# Fitting a nanobody to a Rieske domain

How can a few loops grip a surface that mixes water-avoiding side chains, charged groups and polar backbone? Burying nonpolar atoms is generally favorable, but any polar group covered along with them needs a partner to replace the water it loses. The site here, on a Rieske 2Fe-2S domain-containing protein from Flavobacteriales, poses this problem.

Target sequence: MKHEDLDWIAFSPETQAELARHSEEGFMIIVQQKRVGDIVLTYHNDRWHAMKNRCPHQGFSFVGGRITPAGEIECPIHKYRFNLNDGKEKSQTCPSVPIYPIREEEGRYEIGIKKSIWSFLRF

Starting nanobody: QVQLVESGGGLVQAGGSLRLSCAASGRTSTIVYMGWFRQAPGKEREFVAAILMSTGNTYYADSVKGRFTISRDNAKNTVYLQMNSLKPEDTAVYYCAATNIYRDPRVQSYYGYWGQGTQVTVSS

Predicted starting complex, target first:
């Protein structure tokens, strides 16, 4: 995705502290993002990953699941697995999970969120 | 932002029972664990029990296993601590706490939301 299509939004100071303190394989934290709702943040292979905290199968939280060595988040309820990089489900029987890119800018983590076409139309 | 409101503390004789409640309000959808910590006079605050809100899995300090039961009412966003076979050493202020971090629920520094505390006093 081109970076021009994204708004880059810094996490709260409290979240920044948790991300800096807990860069450990499999660490998972849930945060609220104003534009997209609940997001799970997880650390895998020296990178932070962000995805919507809603399993597409029946809308359950990913909390209680695990991160596989292959880089997937596993839903705790029905064990569907979604790729951390593109959100695609392994057997392709569920819709994909929205994935949000993460970058570090001047010592702060930011989440990339697609610009809304509706914001243009309101003005 | 999450607010926690505790109730149910009081004075009880050794061997007795109490039930604590903690109601959560606000942005409760981000809560991963809810739990109870306690602090006796002159001591550090210590873990008592926690429940994983998504699955209902429970965790207990060794000192309370078999005597205390944590439970959840999903419809009310409320957790309960049933305390049975109380001992004088259970005397403490009990705090409800919540975290949005899916990691060891016994680690108090992971908890970002705290109730006001409720006193439990167990007389001999």
């Amino acid at each position: 995705m081109k970076h021009e299509d994204l708004d880059w939004i810094a996490f709260s100071p409290e979240t920044q502290a948790e991300l800096a303190r807990h860069s450990e394989e499999g660490f998972m934290i849930i945060v609220q993002q104003k534009r997209v709702g609940d997001i799970v943040l997880t650390y895998h292979n020296d990178r932070w990953h962000a995805m919507k905290n809603r399993c597409p199968h029946q809308g359950f939280s990913f909390v209680g699941g695990r991160i596989t060595p292959a880089g997937e988040i596993e839903c705790p309820i029905h064990k569907y697995r979604f790729n951390l990089n593109d959100g695609k489900e392994k057997s392709q029987t569920c819709p994909s999970v929205p994935i949000y890119p993460i970058r570090e800018e001047e010592g702060r983590y930011e989440i990339g969120i697609k610009k809304s076409i509706w914001s243009f139309l309101r003005f | 932002q999450v607010q926690l409101v505790e109730s149910g503390g009081g004075l009880v004789q050794a061997g007795g029972s109490l039930r604590l409640s903690c109601a959560a309000s606000g942005r409760t959808s981000t809560i991963v664990y809810m739990g109870w910590f306690r602090q006796a006079p002159g001591k550090e605050r210590e873990f008592v029990a926690a429940i994983l809100m998504s699955t209902g899995n429970t965790y207990y300090a060794d000192s309370v296993k078999g005597r205390f039961t944590i439970s959840r009412d999903n419809a009310k966003n409320t957790v309960y601590l049933q305390m049975n076979s109380l001992k004088p050493e259970d005397t403490a202020v009990y705090y409800c706490a919540a975290t949005n971090i899916y990691r060891d629920p016994r680690v108090q520094s992971y908890y970002g939301y705290w109730g006001q505390g409720t006193q439990v006093t167990v007389s001999s």

Residues are numbered sequentially along each chain, without an antibody numbering scheme. Every structure and every shift in binding comes from calculation, not experiment. Each candidate is built from and compared with the reference, the best design so far. Substitutions always belong to the nanobody, whose binding loops are CDR1, CDR2 and CDR3.

## Y102L and R103Y

What happens when Y102L and R103Y change neighboring CDR3 residues? Predicted affinity falls. In the reference, Y102 pairs its backbone with target M28 and rests against M28, V63 and G64, while R103 forms a salt bridge with target E24 and lies against F27. The candidate has no reliable modelled pose. Losing the tyrosine's broad ring, the arginine's charge or both may be responsible.

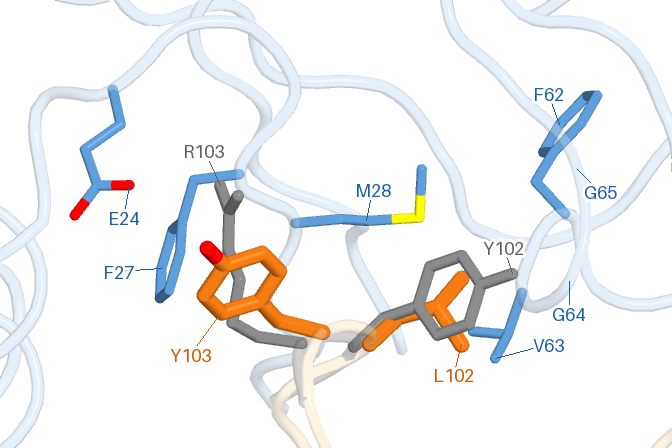
Y102L and R103Y are overlaid on the earlier pose near target E24, F27, M28 and V63, with old side chains gray, new ones orange and target residues blue. Dashes in these pictures mark polar contacts in a single prediction; the discussion ignores those that don't recur across predictions.

## S54G

How does S54G in CDR2 fare? The calculation disfavors it. S54 hydrogen-bonds to the backbone of target V63, and with glycine the complex cannot be placed with confidence. Removing the side chain probably leaves this part of the site unoccupied and may loosen the loop.

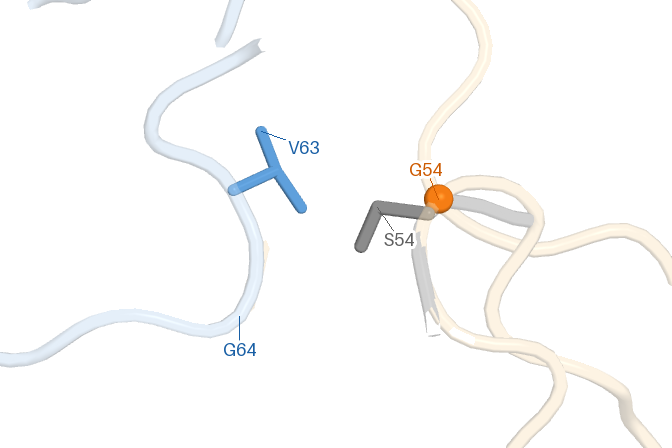
S54G is shown beside target V63 and G64.

## R27Y and S54M

What follows from R27Y in CDR1 together with S54M in CDR2? Predicted affinity rises sharply, and this becomes the reference. R27 only grazes target Q32, whereas Y27 sits against Q32 and D38 and hydrogen-bonds to D38. M54 trades serine's hydrogen bond for contact with target F60, S61, V63 and I77, a largely nonpolar patch that should suit a flexible, oily chain. Either could drive the gain, which comes despite nanobody N100 and I101 losing contact with target I29 and E18, respectively.

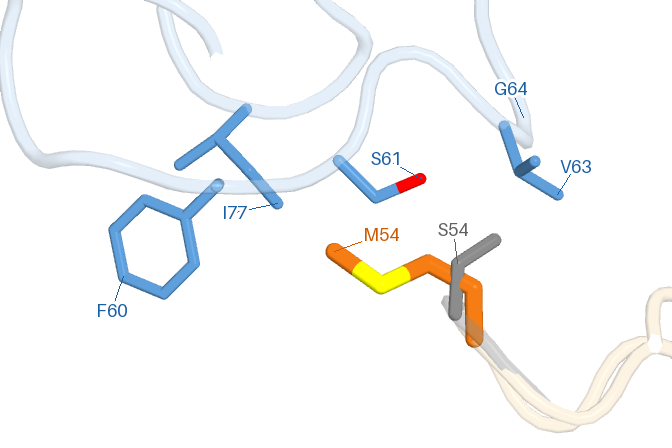
S54M is shown with target F60, S61, V63 and I77.

## Y27N and S29N

How does CDR1 respond to Y27N and S29N? The candidate is expected to be a much weaker binder, and its pose is uncertain. In the reference, both positions hydrogen-bond to target D38, and Y27 also covers Q32. Asparagine can donate hydrogen bonds, but it may lack the tyrosine's reach or fit poorly in the serine's place.

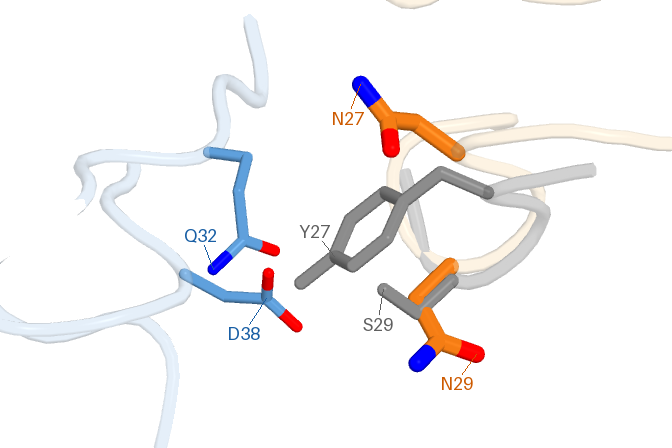
Y27N and S29N appear near target Q32 and D38.

## T55M and Q108E

What do T55M in CDR2 and Q108E in CDR3 do? Together they outperform the reference in silico, and both are carried forward. T55 has no lasting target contact, while the longer M55 just reaches target I77, perhaps extending the nonpolar contact. Position 108 makes no consistent contact in either form, though its new negative charge could act at a distance. The credit cannot be divided.

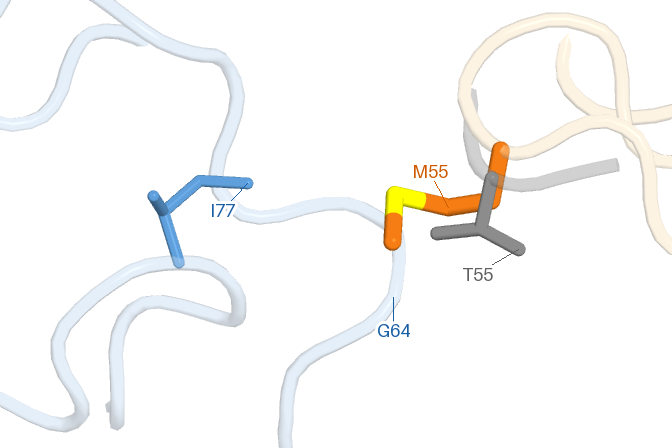
T55M is shown near target G64 and I77.

## V32G and R103H

What is the effect of V32G in CDR1 with R103H in CDR3? The calculation strongly disfavors the pair and finds no dependable pose. V32 nestles against target I30 and V63, and in this reference R103 lies on target F27 and hydrogen-bonds to the E25 backbone. Glycine may leave a hydrophobic gap, while histidine is shorter than arginine and usually uncharged.

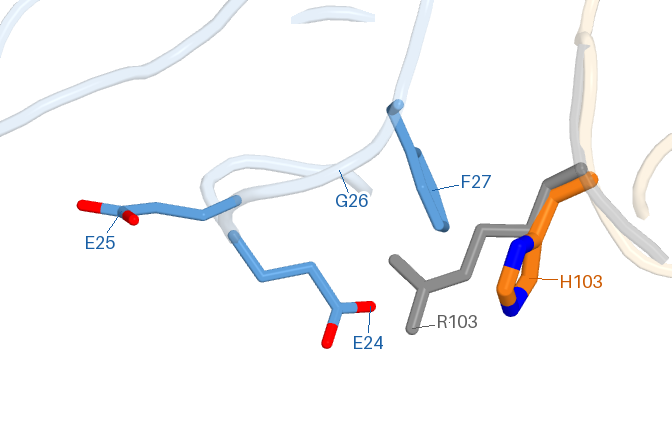
R103H is overlaid on the earlier pose beside target E24, E25 and F27.

## S29T and R103K

How do the conservative substitutions S29T in CDR1 and R103K in CDR3 compare? Predicted affinity falls. T29 loses serine's hydrogen bond to target D38 and only brushes I30, V31 and Q32. K103 stays on target F27, exchanging the E25 backbone bond for a salt bridge with E24. Nanobody T30 picks up D38, and Y102 gains hydrogen bonds to the target's G64 and G65 backbone. However, nanobody Y27 and T30 both leave target Q32, and T30 also leaves V31, so poorer CDR1 packing may outweigh the new bonds.

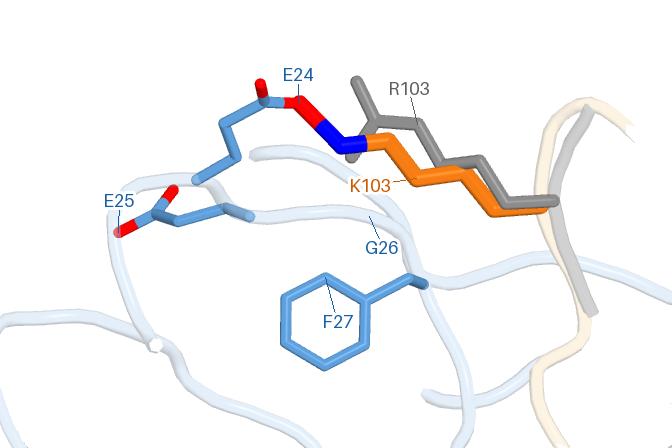
R103K is shown with target E24, E25 and F27.

## T30F and N100W

What comes of T30F in CDR1 and N100W in CDR3? The candidate underperforms badly in silico, with no trustworthy pose. T30 fits against target I30, V31 and Q32. N100 hydrogen-bonds to target E18 and holds the backbone of target I30 through both its main chain and its side chain. Large rings may crowd this strand, and tryptophan is unlikely to reproduce the amide's bonding.

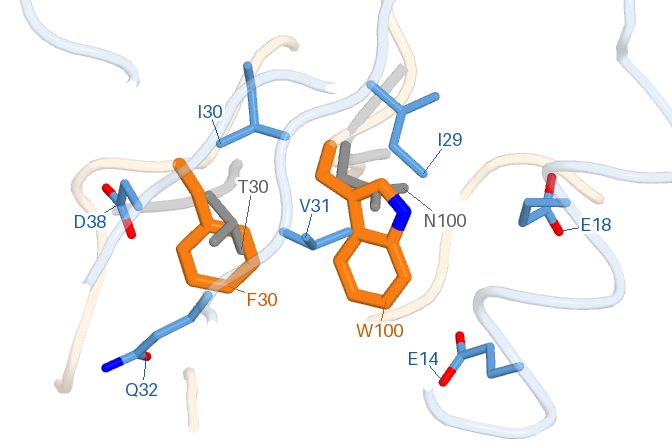
N100W and T30F appear with target E18, I29, I30, V31 and Q32.

## I101L and R103S

What results from I101L and R103S in CDR3? Predicted affinity drops steeply, and the binding geometry is left unresolved. I101 sits among target H22, F27 and I29, while R103 contacts F27 and the E25 backbone. Leucine branches differently from isoleucine, and serine has neither arginine's length nor its charge, so either could unsettle the loop.

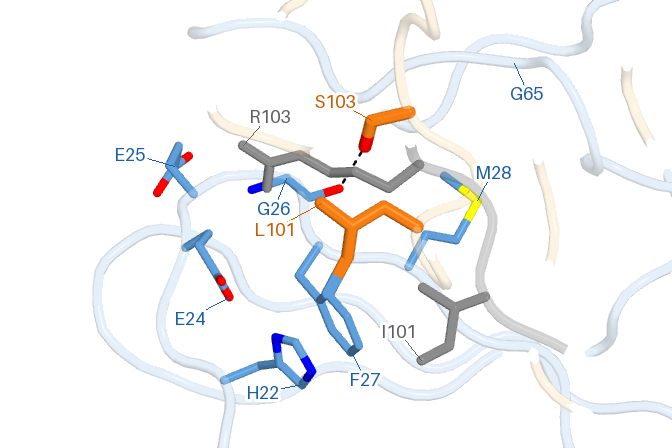
I101L and R103S are shown near target H22, E24, E25 and F27.

## M53W

How does M53W in CDR2 perform? It is expected to be a weaker binder. Neither residue touches the target consistently, but neighboring M54 loses contact with target S61. The bulky ring may disturb the loop indirectly, although the contacts offer little explanation.

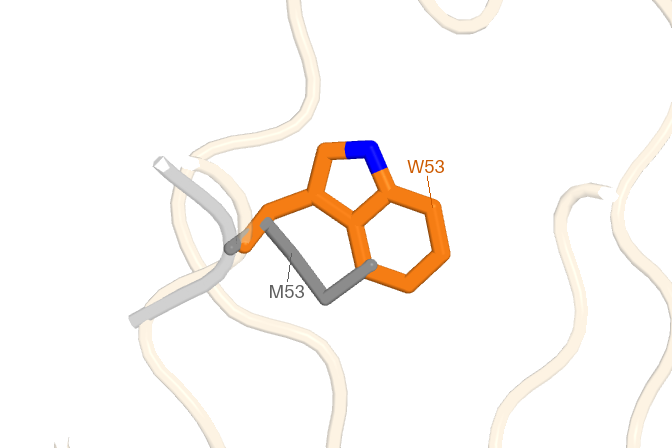
M53W is shown with no target residue close enough to draw.

## S29R and N100H

What about S29R in CDR1 combined with N100H in CDR3? The pair is disfavored by the calculation. R29 replaces serine's hydrogen bond to target D38 with a salt bridge. H100 keeps the main-chain pairing with target I30 but loses asparagine's additional bonds to that backbone and to E18. Those losses may outweigh the salt bridge, or arginine may itself be a poor fit.

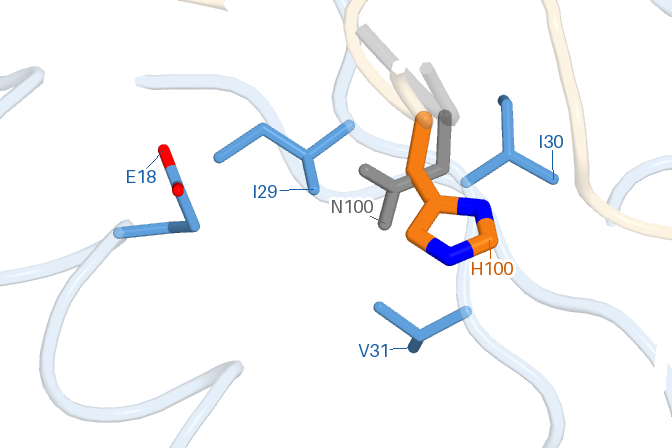
N100H is shown beside target E18, I29 and I30.

## Y111W

What does Y111W in CDR3 do? Predicted affinity is essentially unchanged, so the reference stays. Neither ring makes a persistent target contact, which may explain the tolerance. Elsewhere, nanobody Y102 gains a hydrogen bond to the target's G64 backbone, while Y27 loses contact with target Q32.

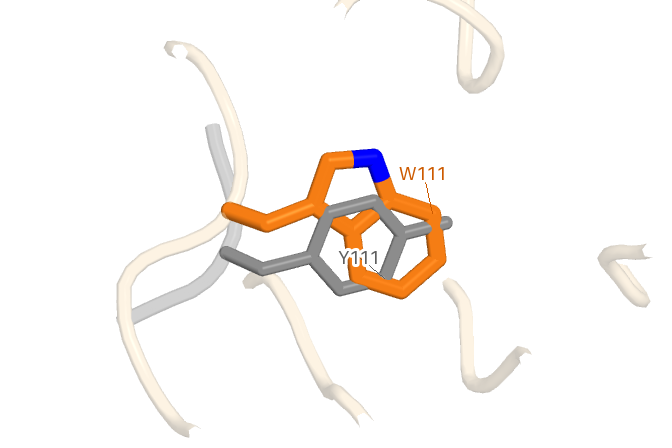
Y111W is shown with no target residue within drawing range.

## T30I

How does T30I in CDR1 fare? Predicted affinity rises, making this the new reference. Like threonine, isoleucine contacts target I30, V31 and Q32. It keeps the branched shape but replaces the hydroxyl with more hydrocarbon, which plausibly suits this partly nonpolar strand. Nanobody Y102 gains a hydrogen bond to the target's G64 backbone, while N100 loses its bond to target E18, suggesting that the latter is dispensable.

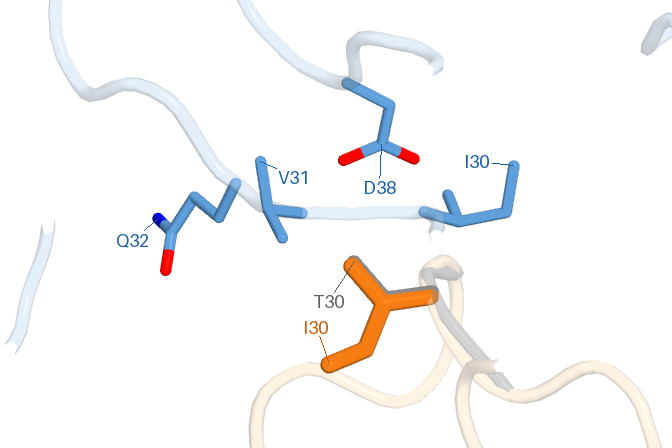
T30I appears against target I30, V31 and Q32.

## I101L and S109T

What follows when I101L is paired with S109T in CDR3? The candidate underperforms by a wide margin in silico. L101 retains isoleucine's contacts with target E18 and I29 and adds H22. T109 loses the hydrogen bond that the S109 backbone makes to target R21, and nanobody M54 slips off target V63. Altered branching at either position could shift the loop, but neither substitution is tested alone.

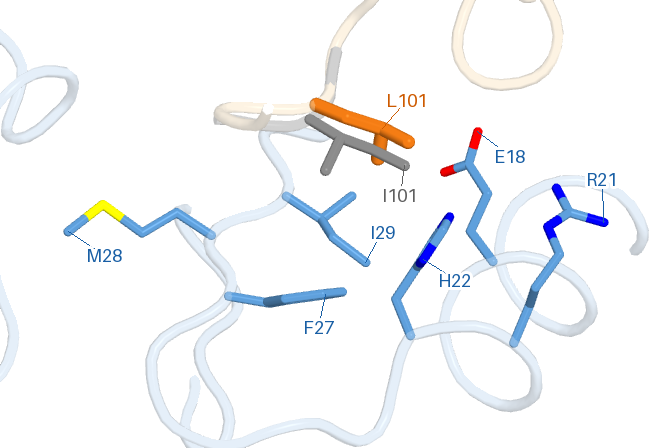
I101L is shown with target E18, H22, F27 and I29.

## Y27K and S29T

How do Y27K and S29T work together in CDR1? They are strongly disfavored by the calculation. K27 still contacts target Q32, and T29 here keeps the hydrogen bond to D38. Farther away, nanobody M54 leaves target V63 and Y102 loses its bond to the G64 backbone, while nanobody I101 and Y110 gain contact with target F27. The local contacts do not explain so large a loss.

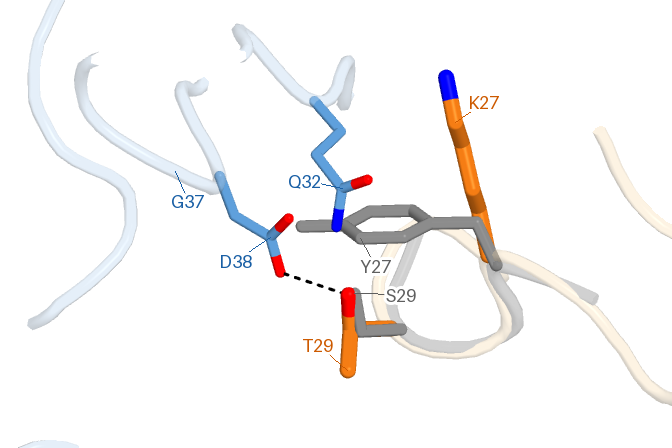
S29T and Y27K appear near target Q32 and D38.

## R103W

What is the effect of R103W in CDR3? Predicted affinity falls sharply. R103 now contacts target E24 and F27, with a salt bridge to E24 and a hydrogen bond to H22. Tryptophan keeps the packing but neither polar interaction. Nanobody Y102 also loses its bond to target G64, though I101 and Y110 gain contact with target F27. Arginine's blend of reach, charge and hydrogen bonding seems to suit this acidic loop better than bulk does.

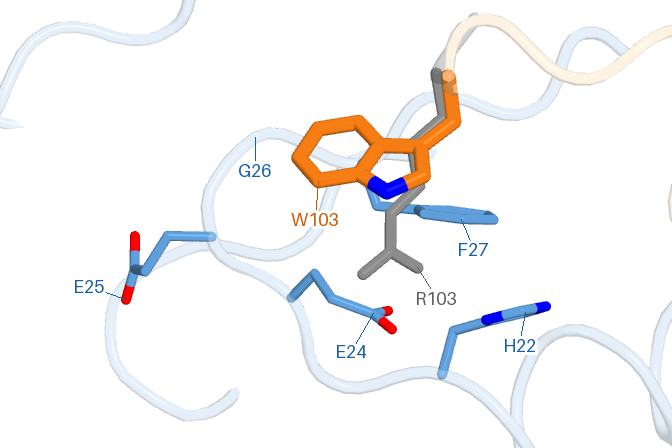
R103W is shown with target H22, E24 and F27.

## N100V

How does N100V in CDR3 turn out? The candidate is expected to be a far weaker binder. Valine preserves the main-chain pairing with target I30 and adds contact with I29, while nanobody M54 and I101 gain contact with target I77 and F27, respectively. Yet valine cannot make asparagine's side-chain hydrogen bond to the target's I30 backbone. The extra packing apparently fails to compensate for leaving that polar group without its partner.

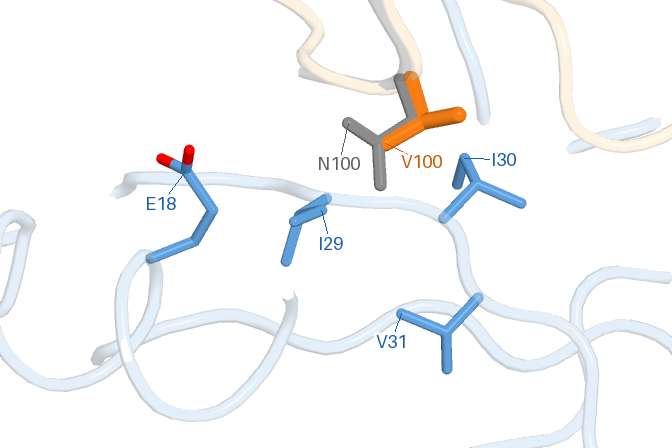
N100V is shown beside target E18, I29 and I30.

## What this target wants from a binder

The best design carries R27Y, T30I, S54M, T55M and Q108E. It far outperforms the starting nanobody in silico, and its interface is modelled with confidence.

Final nanobody: QVQLVESGGGLVQAGGSLRLSCAASGYTSIIVYMGWFRQAPGKEREFVAAILMMMGNTYYADSVKGRFTISRDNAKNTVYLQMNSLKPEDTAVYYCAATNIYRDPRVESYYGYWGQGTQVTVSS

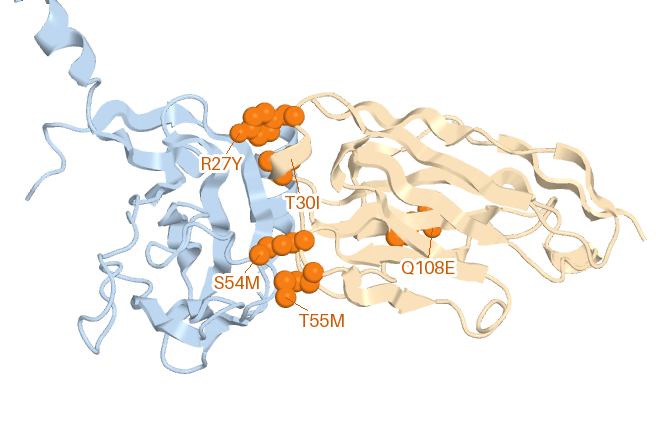
The final complex shows the target in pale blue, the nanobody in pale orange and the side chains that differ from the start as orange spheres.

The predictions favor a CDR3 that pairs with the target's strand, through N100 at target I30 and Y102 at target M28. Asparagine's compact amide appears important at position 100, as does arginine at 103, facing target H22, E24 and F27. Every candidate replacing either does worse, including the single substitutions N100V and R103W. Nonpolar I101, aromatic Y102 and small S109 are worth keeping, although they are changed only in pairs.

Around this core, the calculation favors well-fitted nonpolar side chains: the nanobody's branched I30 and V32 against the stretch from target I30 to Q32 and nearby V63, and its flexible M54 and M55 over target F60, V63 and I77. Aromatic Y27 covers target Q32, and the small hydroxyl of S29 serves target D38. Among the retained substitutions, only T30I shows its benefit in isolation.

The predictions argue against glycine at contact positions, extra bulk at position 53, and trading the polar bonds at 100 or 103 for hydrophobic surface alone.